Interviewer: Which surface of the target, a transcriptional regulator from Sphingomonas, does this 72-residue minibinder cover? Here are the sequences.

Target: MEREHRDRGLTLAIKAAGGQSALGRLIGRRQSTISDRLRSGLALWAEDVFTVEAATGVSRHDLRPDLYPRESAPVASVISVAEQPNSVPCDRPDILQPDNDQ

Starting binder: SSPSKISPKMLKNFKKIVKKMKKEVKKMIKNGKKVTRKTVNKILKKFAKKIGDKDFESQFYPAFVEAVAELQ

Computed backbone of the complex, before any changes:
Amino acid sequence: MEREHRDRGLTLAIKAAGGQSALGRLIGRRQSTISDRLRSGLALWAEDVFTVEAATGVSRHDLRPDLYPRESAPVASVISVAEQPNSVPCDRPDILQPDNDQ
Amino acid sequence: SSPSKISPKMLKNFKKIVKKMKKEVKKMIKNGKKVTRKTVNKILKKFAKKIGDKDFESQFYPAFVEAVAELQ
Repeated sequence: MEREHRDRGLTLAIKAAGGQSALGRLIGRRQSTISDRLRSGLALWAEDVFTVEAATGVSRHDLRPDLYPRESAPVASVISVAEQPNSVPCDRPDILQPDNDQ
Repeated sequence: SSPSKISPKMLKNFKKIVKKMKKEVKKMIKNGKKVTRKTVNKILKKFAKKIGDKDFESQFYPAFVEAVAELQ
């Protein structure tokens, strides 16, 4: 069973761009910043998803599937039946909640 | 069907708006204010009106919300 690290968008973005330095030039971040994020186990920055998609062709659904779930035609049909503009991320109650992680 | 491709102009506008949004949010946090989804929506709607693209808000909303969450 594969836990984490599988299809993390940051790893995909690095491969598609041609390395950490290449990705850094693409999204306007230092290579060291990318290296630190990768070591921290964090995903590609949400604000950089579309820049990477446009430059490399890696879909937003692969870069951040948690933010942009891949849709299929049957699911889209169901959504149109229910008032759609509610494509809030799956965990909407927790998105902007300040955690009391003190 | 699936969302249309994002034009280079739309991407440039998105990047500008993200920078402005992050500045506003950082200022609010510095002043001890809580940044809520309502606040993010207000900011996003303000910039979406300037752009005049109906799909701008819906396409970029998840990215805006997550970017703000990371600042906190």

Designer: It covers a helical patch bearing the target's Ala46, Glu47, Phe50 and Thr51, and a loop bearing Arg64, Leu67 and Tyr68, with Arg37 and Arg60 also in reach. It does so mainly with its first and third helices. Every structure and binding outcome here is a computer prediction, with nothing measured in the lab.

Interviewer: The first mutant changes the binder's lysine 22 to arginine in helix 1 and alanine 67 to proline in helix 3. What happens?

Designer: It is predicted to bind far worse than the parent sequence, meaning the best design so far. No reliable complex emerges. In the parent, Lys22 forms a salt bridge with the target's Glu47, and Ala67 grazes the target's Ala46 and Glu47. Proline may disrupt the helix, but the two changes cannot be judged separately.

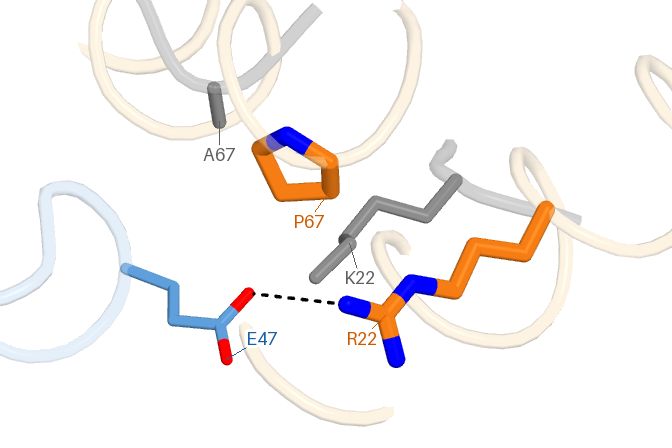
Lysine 22 to arginine and alanine 67 to proline, with the target's Glu47; close-ups show old side chains in gray, new ones in orange and target residues in blue. Dashes in these pictures mark polar contacts in a single prediction; only those that persist from model to model count as bonds in the text.

Interviewer: What about alanine 67 to isoleucine, alone?

Designer: Predicted binding is better, and this becomes the parent sequence. Isoleucine rests against the target's Glu47, which alanine only brushed, probably covering the nonpolar stem of that side chain. The binder's Ala63 loses touch with the target's Ala46, and the binder's Glu70 no longer sits near Glu47's matching charge.

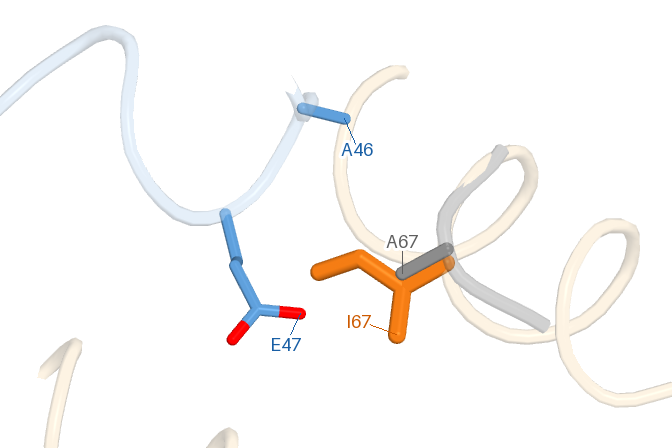
Alanine 67 to isoleucine, with the target's Ala46 and Glu47.

Interviewer: And glutamate 70 to arginine, further along helix 3?

Designer: That mutant is predicted to bind far worse. Glutamate paired with the target's Arg37. Arginine pairs with the target's Glu47 instead, but approaches its positively charged Arg29. The binder moves, and its Ala63 loses a backbone hydrogen bond to the target's Tyr68. The new salt bridge apparently cannot make up for all that.

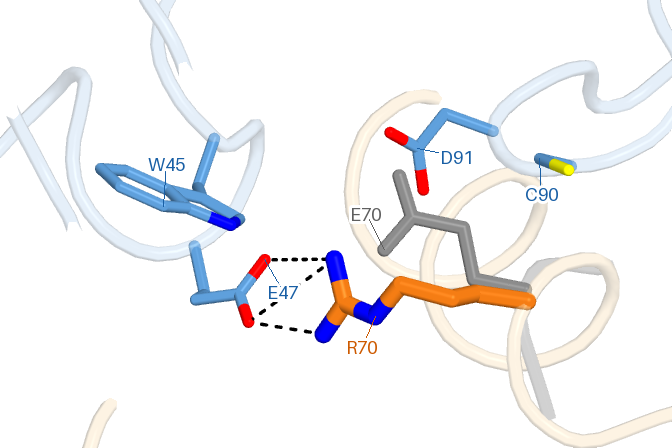
Glutamate 70 to arginine, with the target's Trp45, Glu47, Cys90 and Asp91.

Interviewer: How does isoleucine 67 to aspartate fare?

Designer: Far worse, by prediction, and the binder finds no convincing placement. Isoleucine lay against the target's Glu47, so aspartate would probably force two negative charges together while giving up a nonpolar contact.

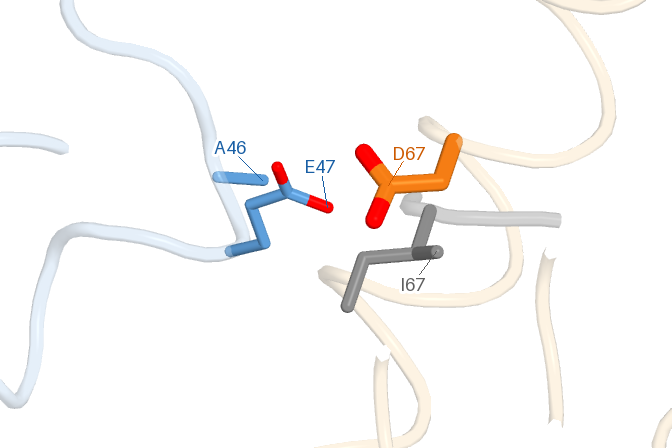
Isoleucine 67 to aspartate, with the target's Ala46 and Glu47.

Interviewer: What does glutamate 66 to glutamine do in the same helix?

Designer: Predicted binding stays about the same, so the parent sequence stands. Neutral glutamine gives up the salt bridge to the target's Arg64 but still touches its Ala46 and Leu67. That suggests the charge pair contributes little here.

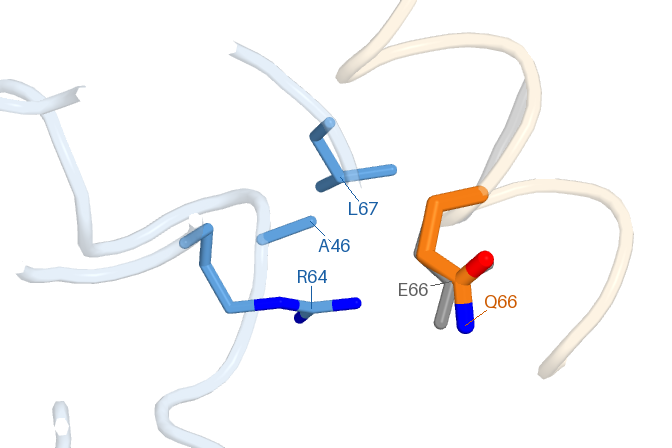
Glutamate 66 to glutamine, with the target's Ala46, Arg64 and Leu67.

Interviewer: Suppose isoleucine 6 to valine, in the opening loop, comes with glutamate 66 to aspartate.

Designer: This mutant is predicted to bind better, and both changes carry forward. Valine keeps isoleucine's contact with the target's Phe50. Aspartate keeps the contacts with the target's Ala46 and Leu67 and the bridge to its Arg64, though it lies less closely along that arginine and nears the target's own Asp66. Shorter side chains may fit more easily, but the contacts show no clear cause, and neither change can take sole credit.

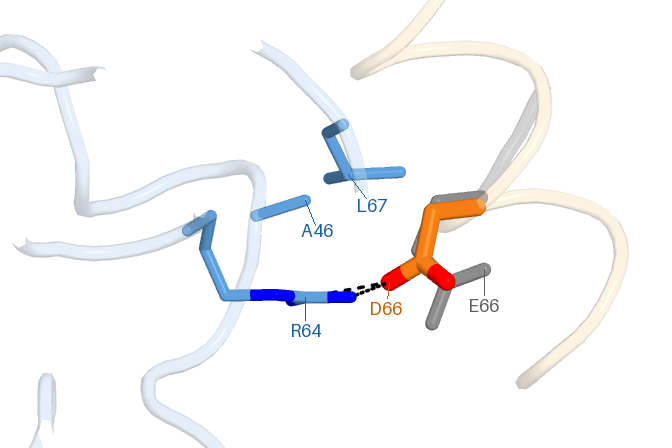
Glutamate 66 to aspartate, with the target's Ala46, Arg64 and Leu67.

Interviewer: What comes of alanine 63 to valine, in helix 3?

Designer: The prediction is for worse binding. Valine touches the target's Ala46 and Tyr68, but the backbone hydrogen bond that alanine made to Tyr68 disappears, as does the contact between the binder's Phe14 and the target's Phe50. The branched side chain may be too bulky for this close approach.

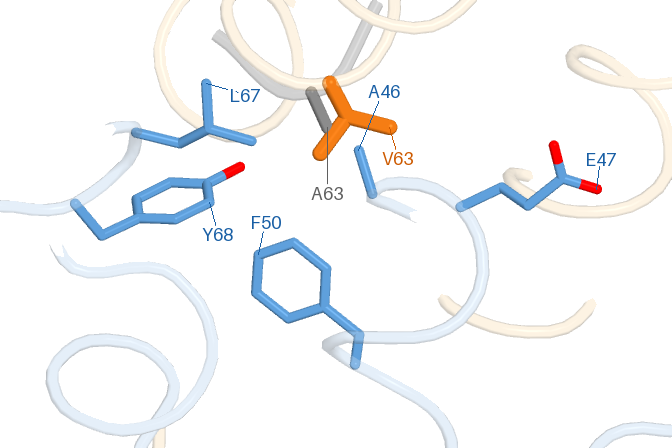
Alanine 63 to valine, with the target's Ala46, Glu47, Phe50, Leu67 and Tyr68.

Interviewer: Over in helix 1, how about phenylalanine 14 to tyrosine?

Designer: It is predicted to bind worse. Both rings lie against the target's Glu47 and Phe50, and tyrosine adds a hydrogen bond to the Glu47 backbone. The binder also moves, so accommodating the hydroxyl may cost more than the bond returns.

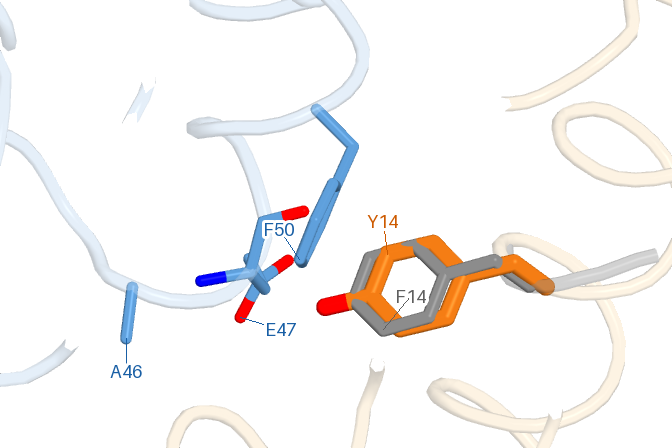
Phenylalanine 14 to tyrosine, with the target's Ala46, Glu47 and Phe50.

Interviewer: And phenylalanine 60 to leucine, in helix 3?

Designer: Worse binding is predicted here too. Phenylalanine sat firmly against the target's Phe50, which leucine hardly reaches, and the binder's Ala63 loses its hydrogen bond to the target's Tyr68. The broad aromatic ring seems to fill this space better.

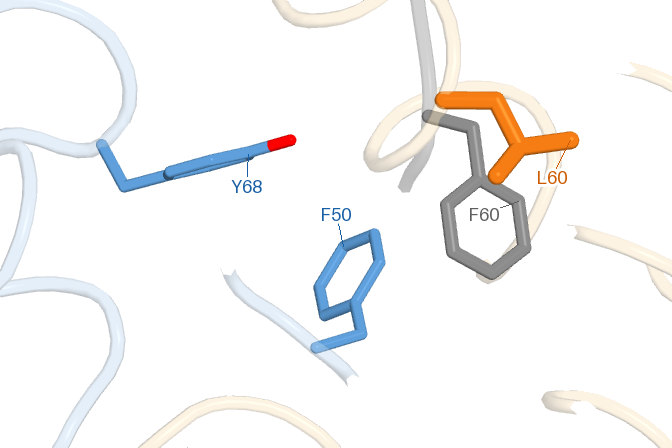
Phenylalanine 60 to leucine, with the target's Phe50 and Tyr68.

Interviewer: What is the effect of lysine 15 to arginine, in helix 1?

Designer: There is essentially no difference in predicted binding, and lysine stays. In the current parent it only skims the target's Thr51, whereas arginine forms a hydrogen bond to it. Such a bond may be worth little when water offers the same thing.

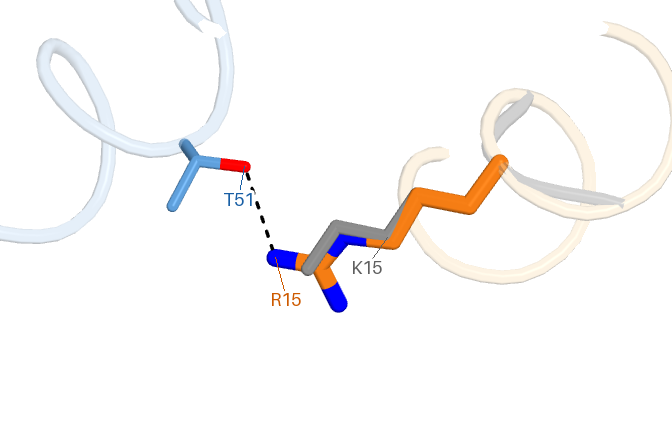
Lysine 15 to arginine, with the target's Thr51.

Interviewer: How about serine 1 to leucine, at the binder's tip?

Designer: The mutant is predicted to bind worse. Neither residue makes lasting contact with the target. Elsewhere, the binder's Lys15 gains a hydrogen bond to the target's Thr51 and its Ala63 meets the target's Phe50, but these contacts do not explain the decline.

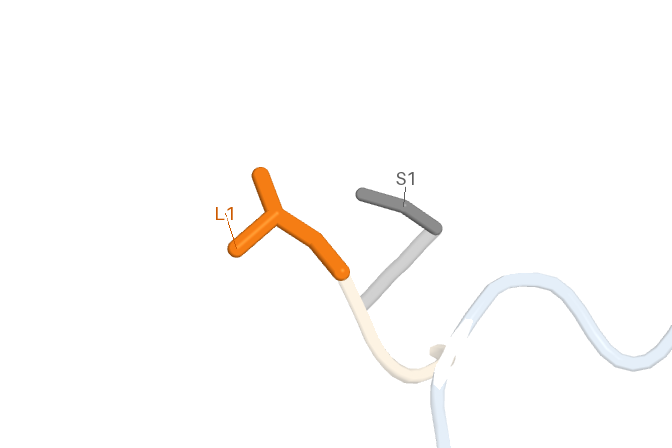
Serine 1 to leucine, with no target residue near enough to be drawn.

Interviewer: What about leucine 11 to alanine, in helix 1?

Designer: Predicted binding becomes far worse. Leucine spanned the target's Phe50 and Thr51, while alanine touches only Phe50. Losing that much nonpolar bulk probably leaves a gap, and a new hydrogen bond from the binder's Lys15 to the backbone of the target's Ile27 does not compensate.

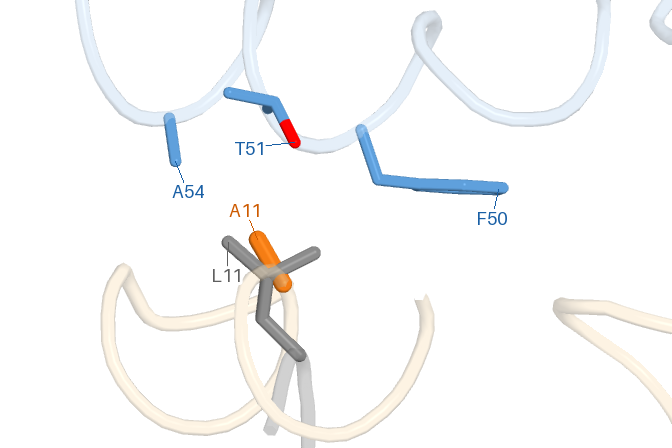
Leucine 11 to alanine, with the target's Phe50, Thr51 and Ala54.

Interviewer: And lysine 22 to tyrosine?

Designer: That one is expected to bind worse. Tyrosine leans on the target's Glu47 but cannot replace lysine's salt bridge, and the hydrogen bond from the binder's Ala63 to the target's Tyr68 goes too. A positive charge appears useful at this position.

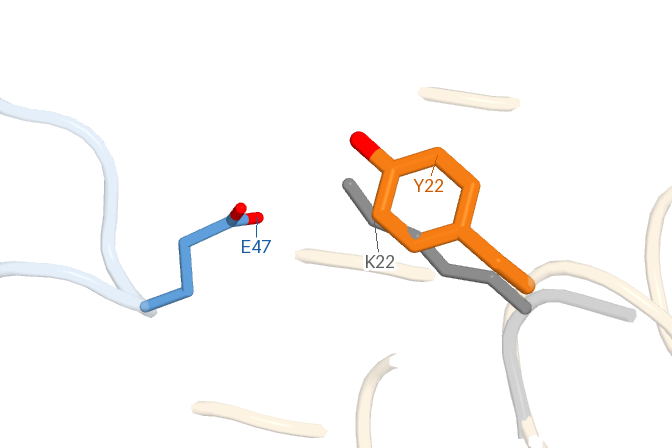
Lysine 22 to tyrosine, with the target's Glu47.

Interviewer: Back in helix 3, what happens with glutamine 59 to isoleucine?

Designer: It is predicted to bind better and becomes the new parent sequence. Glutamine lay against the target's Arg60 and hydrogen-bonded to it. Isoleucine meets the target's Phe50 instead, keeping the backbone hydrogen bond to its Tyr68. Nonpolar cover on Phe50 from this position seems worthwhile, even though the binder's Phe14 loses contact with that ring and its Leu11 with the target's Thr51.

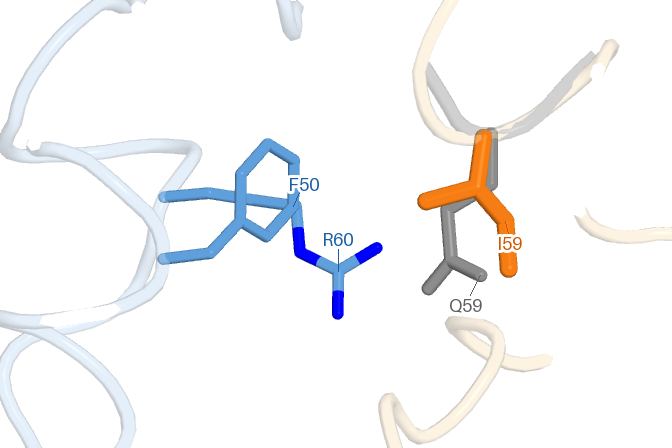
Glutamine 59 to isoleucine, with the target's Phe50 and Arg60.

Interviewer: On that parent, take phenylalanine 14 to tyrosine together with valine 18 to alanine, both in helix 1.

Designer: The pair is predicted to bind worse. Tyrosine keeps the contact with the target's Glu47, reaches its Phe50 and hydrogen-bonds to the backbone of its Ala46 and Glu47. Alanine loses valine's contact with Glu47, and the binder is displaced. Tyrosine alone was unfavorable in an earlier parent, so alanine's share is uncertain.

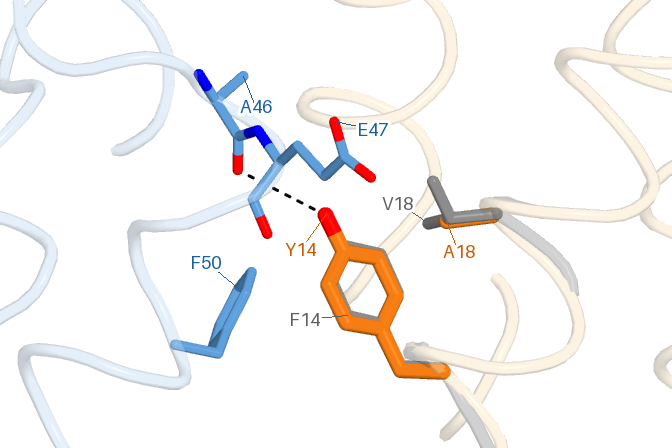
Phenylalanine 14 to tyrosine and valine 18 to alanine, with the target's Ala46, Glu47 and Phe50.

Interviewer: What if the binder reverts valine 6 to isoleucine and aspartate 66 to glutamate?

Designer: Worse binding is predicted. Isoleucine reaches the target's Arg60 as well as its Phe50, and glutamate lies along its Arg64, retaining the salt bridge. However, the binder's Ile59 loses Phe50, while its Phe14 and Ala63 gain that contact. This supports the shorter pair again, without showing which member matters.

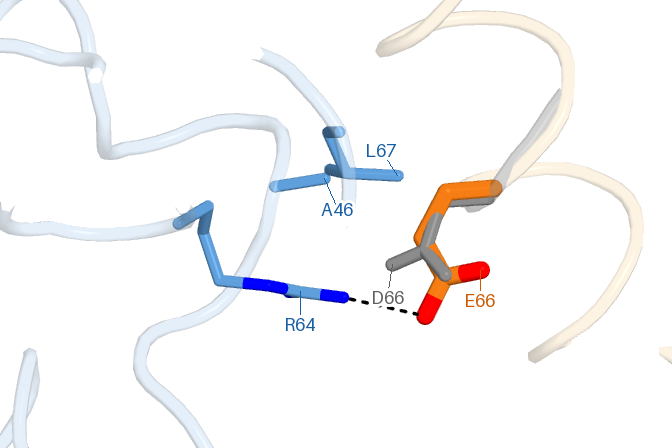
Aspartate 66 to glutamate, with the target's Ala46, Arg64 and Leu67.

Interviewer: How about phenylalanine 14 to valine with valine 18 to threonine?

Designer: This mutant is predicted to bind far worse. Both original residues touched the target's Glu47. Threonine still does, but the valine at 14 falls short of the target, and the binder settles differently. Loss of the large ring is a plausible cause, though threonine's polarity could contribute.

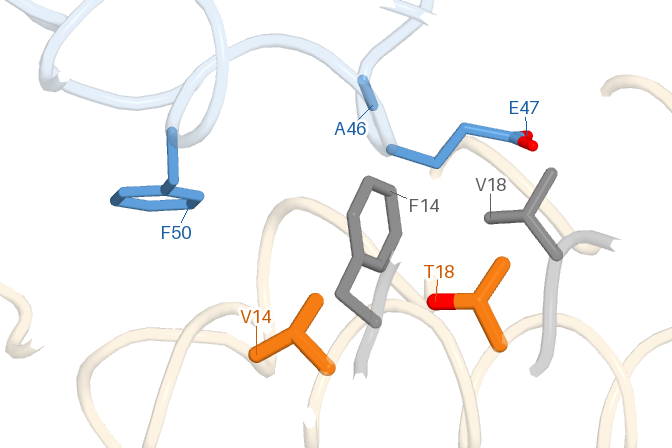
Phenylalanine 14 to valine and valine 18 to threonine, with the target's Ala46, Glu47 and Phe50.

Interviewer: And phenylalanine 14 to lysine, by itself?

Designer: The prediction is again far worse binding, now in a different arrangement altogether. Lysine still touches the target's Glu47, but forms a salt bridge with its Asp48 and a hydrogen bond to its Ile27 backbone, near the positive Arg29. A flexible, charged chain apparently cannot hold the binder in place as the ring does.

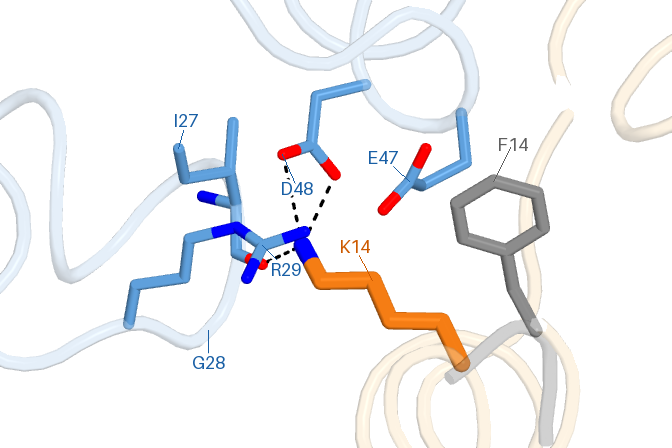
Phenylalanine 14 to lysine, with the target's Ile27, Gly28, Arg29, Glu47 and Asp48.

Interviewer: What about proline 3 to leucine in the opening loop, with proline 62 to arginine in helix 3?

Designer: Together they are predicted to bind far worse. Leucine brushes the target's His61 and Glu71, where Pro3 had no consistent contact. Pro62 nestled against the target's Leu67 and Tyr68; arginine keeps only Leu67, adding a hydrogen bond to its backbone. The binder slides, and its Ala63 loses the bond to Tyr68. Disturbing that loop contact may explain the drop, but neither change is isolated.

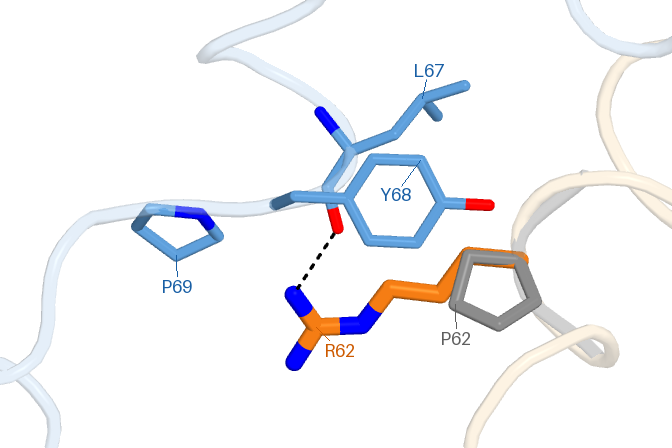
Proline 62 to arginine, with the target's Leu67, Tyr68 and Pro69.

Interviewer: Which design comes out best overall?

Designer: The one combining isoleucine 6 to valine, glutamine 59 to isoleucine, glutamate 66 to aspartate and alanine 67 to isoleucine. It is predicted to bind far better than the starting binder, with a confidently modelled interface.

Its sequence is: SSPSKVSPKMLKNFKKIVKKMKKEVKKMIKNGKKVTRKTVNKILKKFAKKIGDKDFESIFYPAFVDIVAELQ

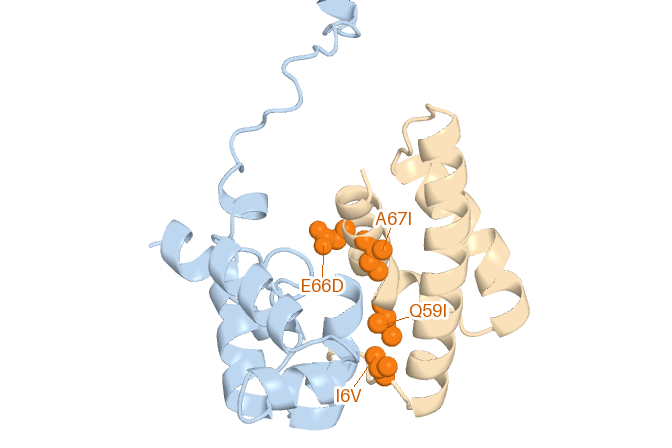
The whole final complex, with the target in pale blue, the binder in pale orange and side chains that differ from the start as orange spheres.

Interviewer: So what does this target want from a binder?

Designer: The predictions favor nonpolar cover for the target's Phe50, supplied by the binder's Val6, Leu11, Ile59 and Phe60. They also favor surrounding the target's Glu47 with Phe14, Val18 and Ile67, while Lys22 pairs with its charge. Along the target's loop, the binder's compact Pro62 meets Leu67 and Tyr68, and backbone hydrogen bonds from Ile59 and the small Ala63 hold Tyr68. The binder's acidic Glu70 suits the target's Arg37. Aspartate at binder position 66 is favored together with valine at 6, although a salt bridge from 66 looks dispensable.

The predictions argue against shrinking the binder's Leu11 or Phe60, enlarging Ala63, or replacing Phe14 with a polar or smaller residue. They also disfavor a negative charge at 67, a positive one at 70, and losing the charge at 22. An added hydrogen bond or salt bridge is no guarantee of better predicted binding, especially when the binder moves to make it.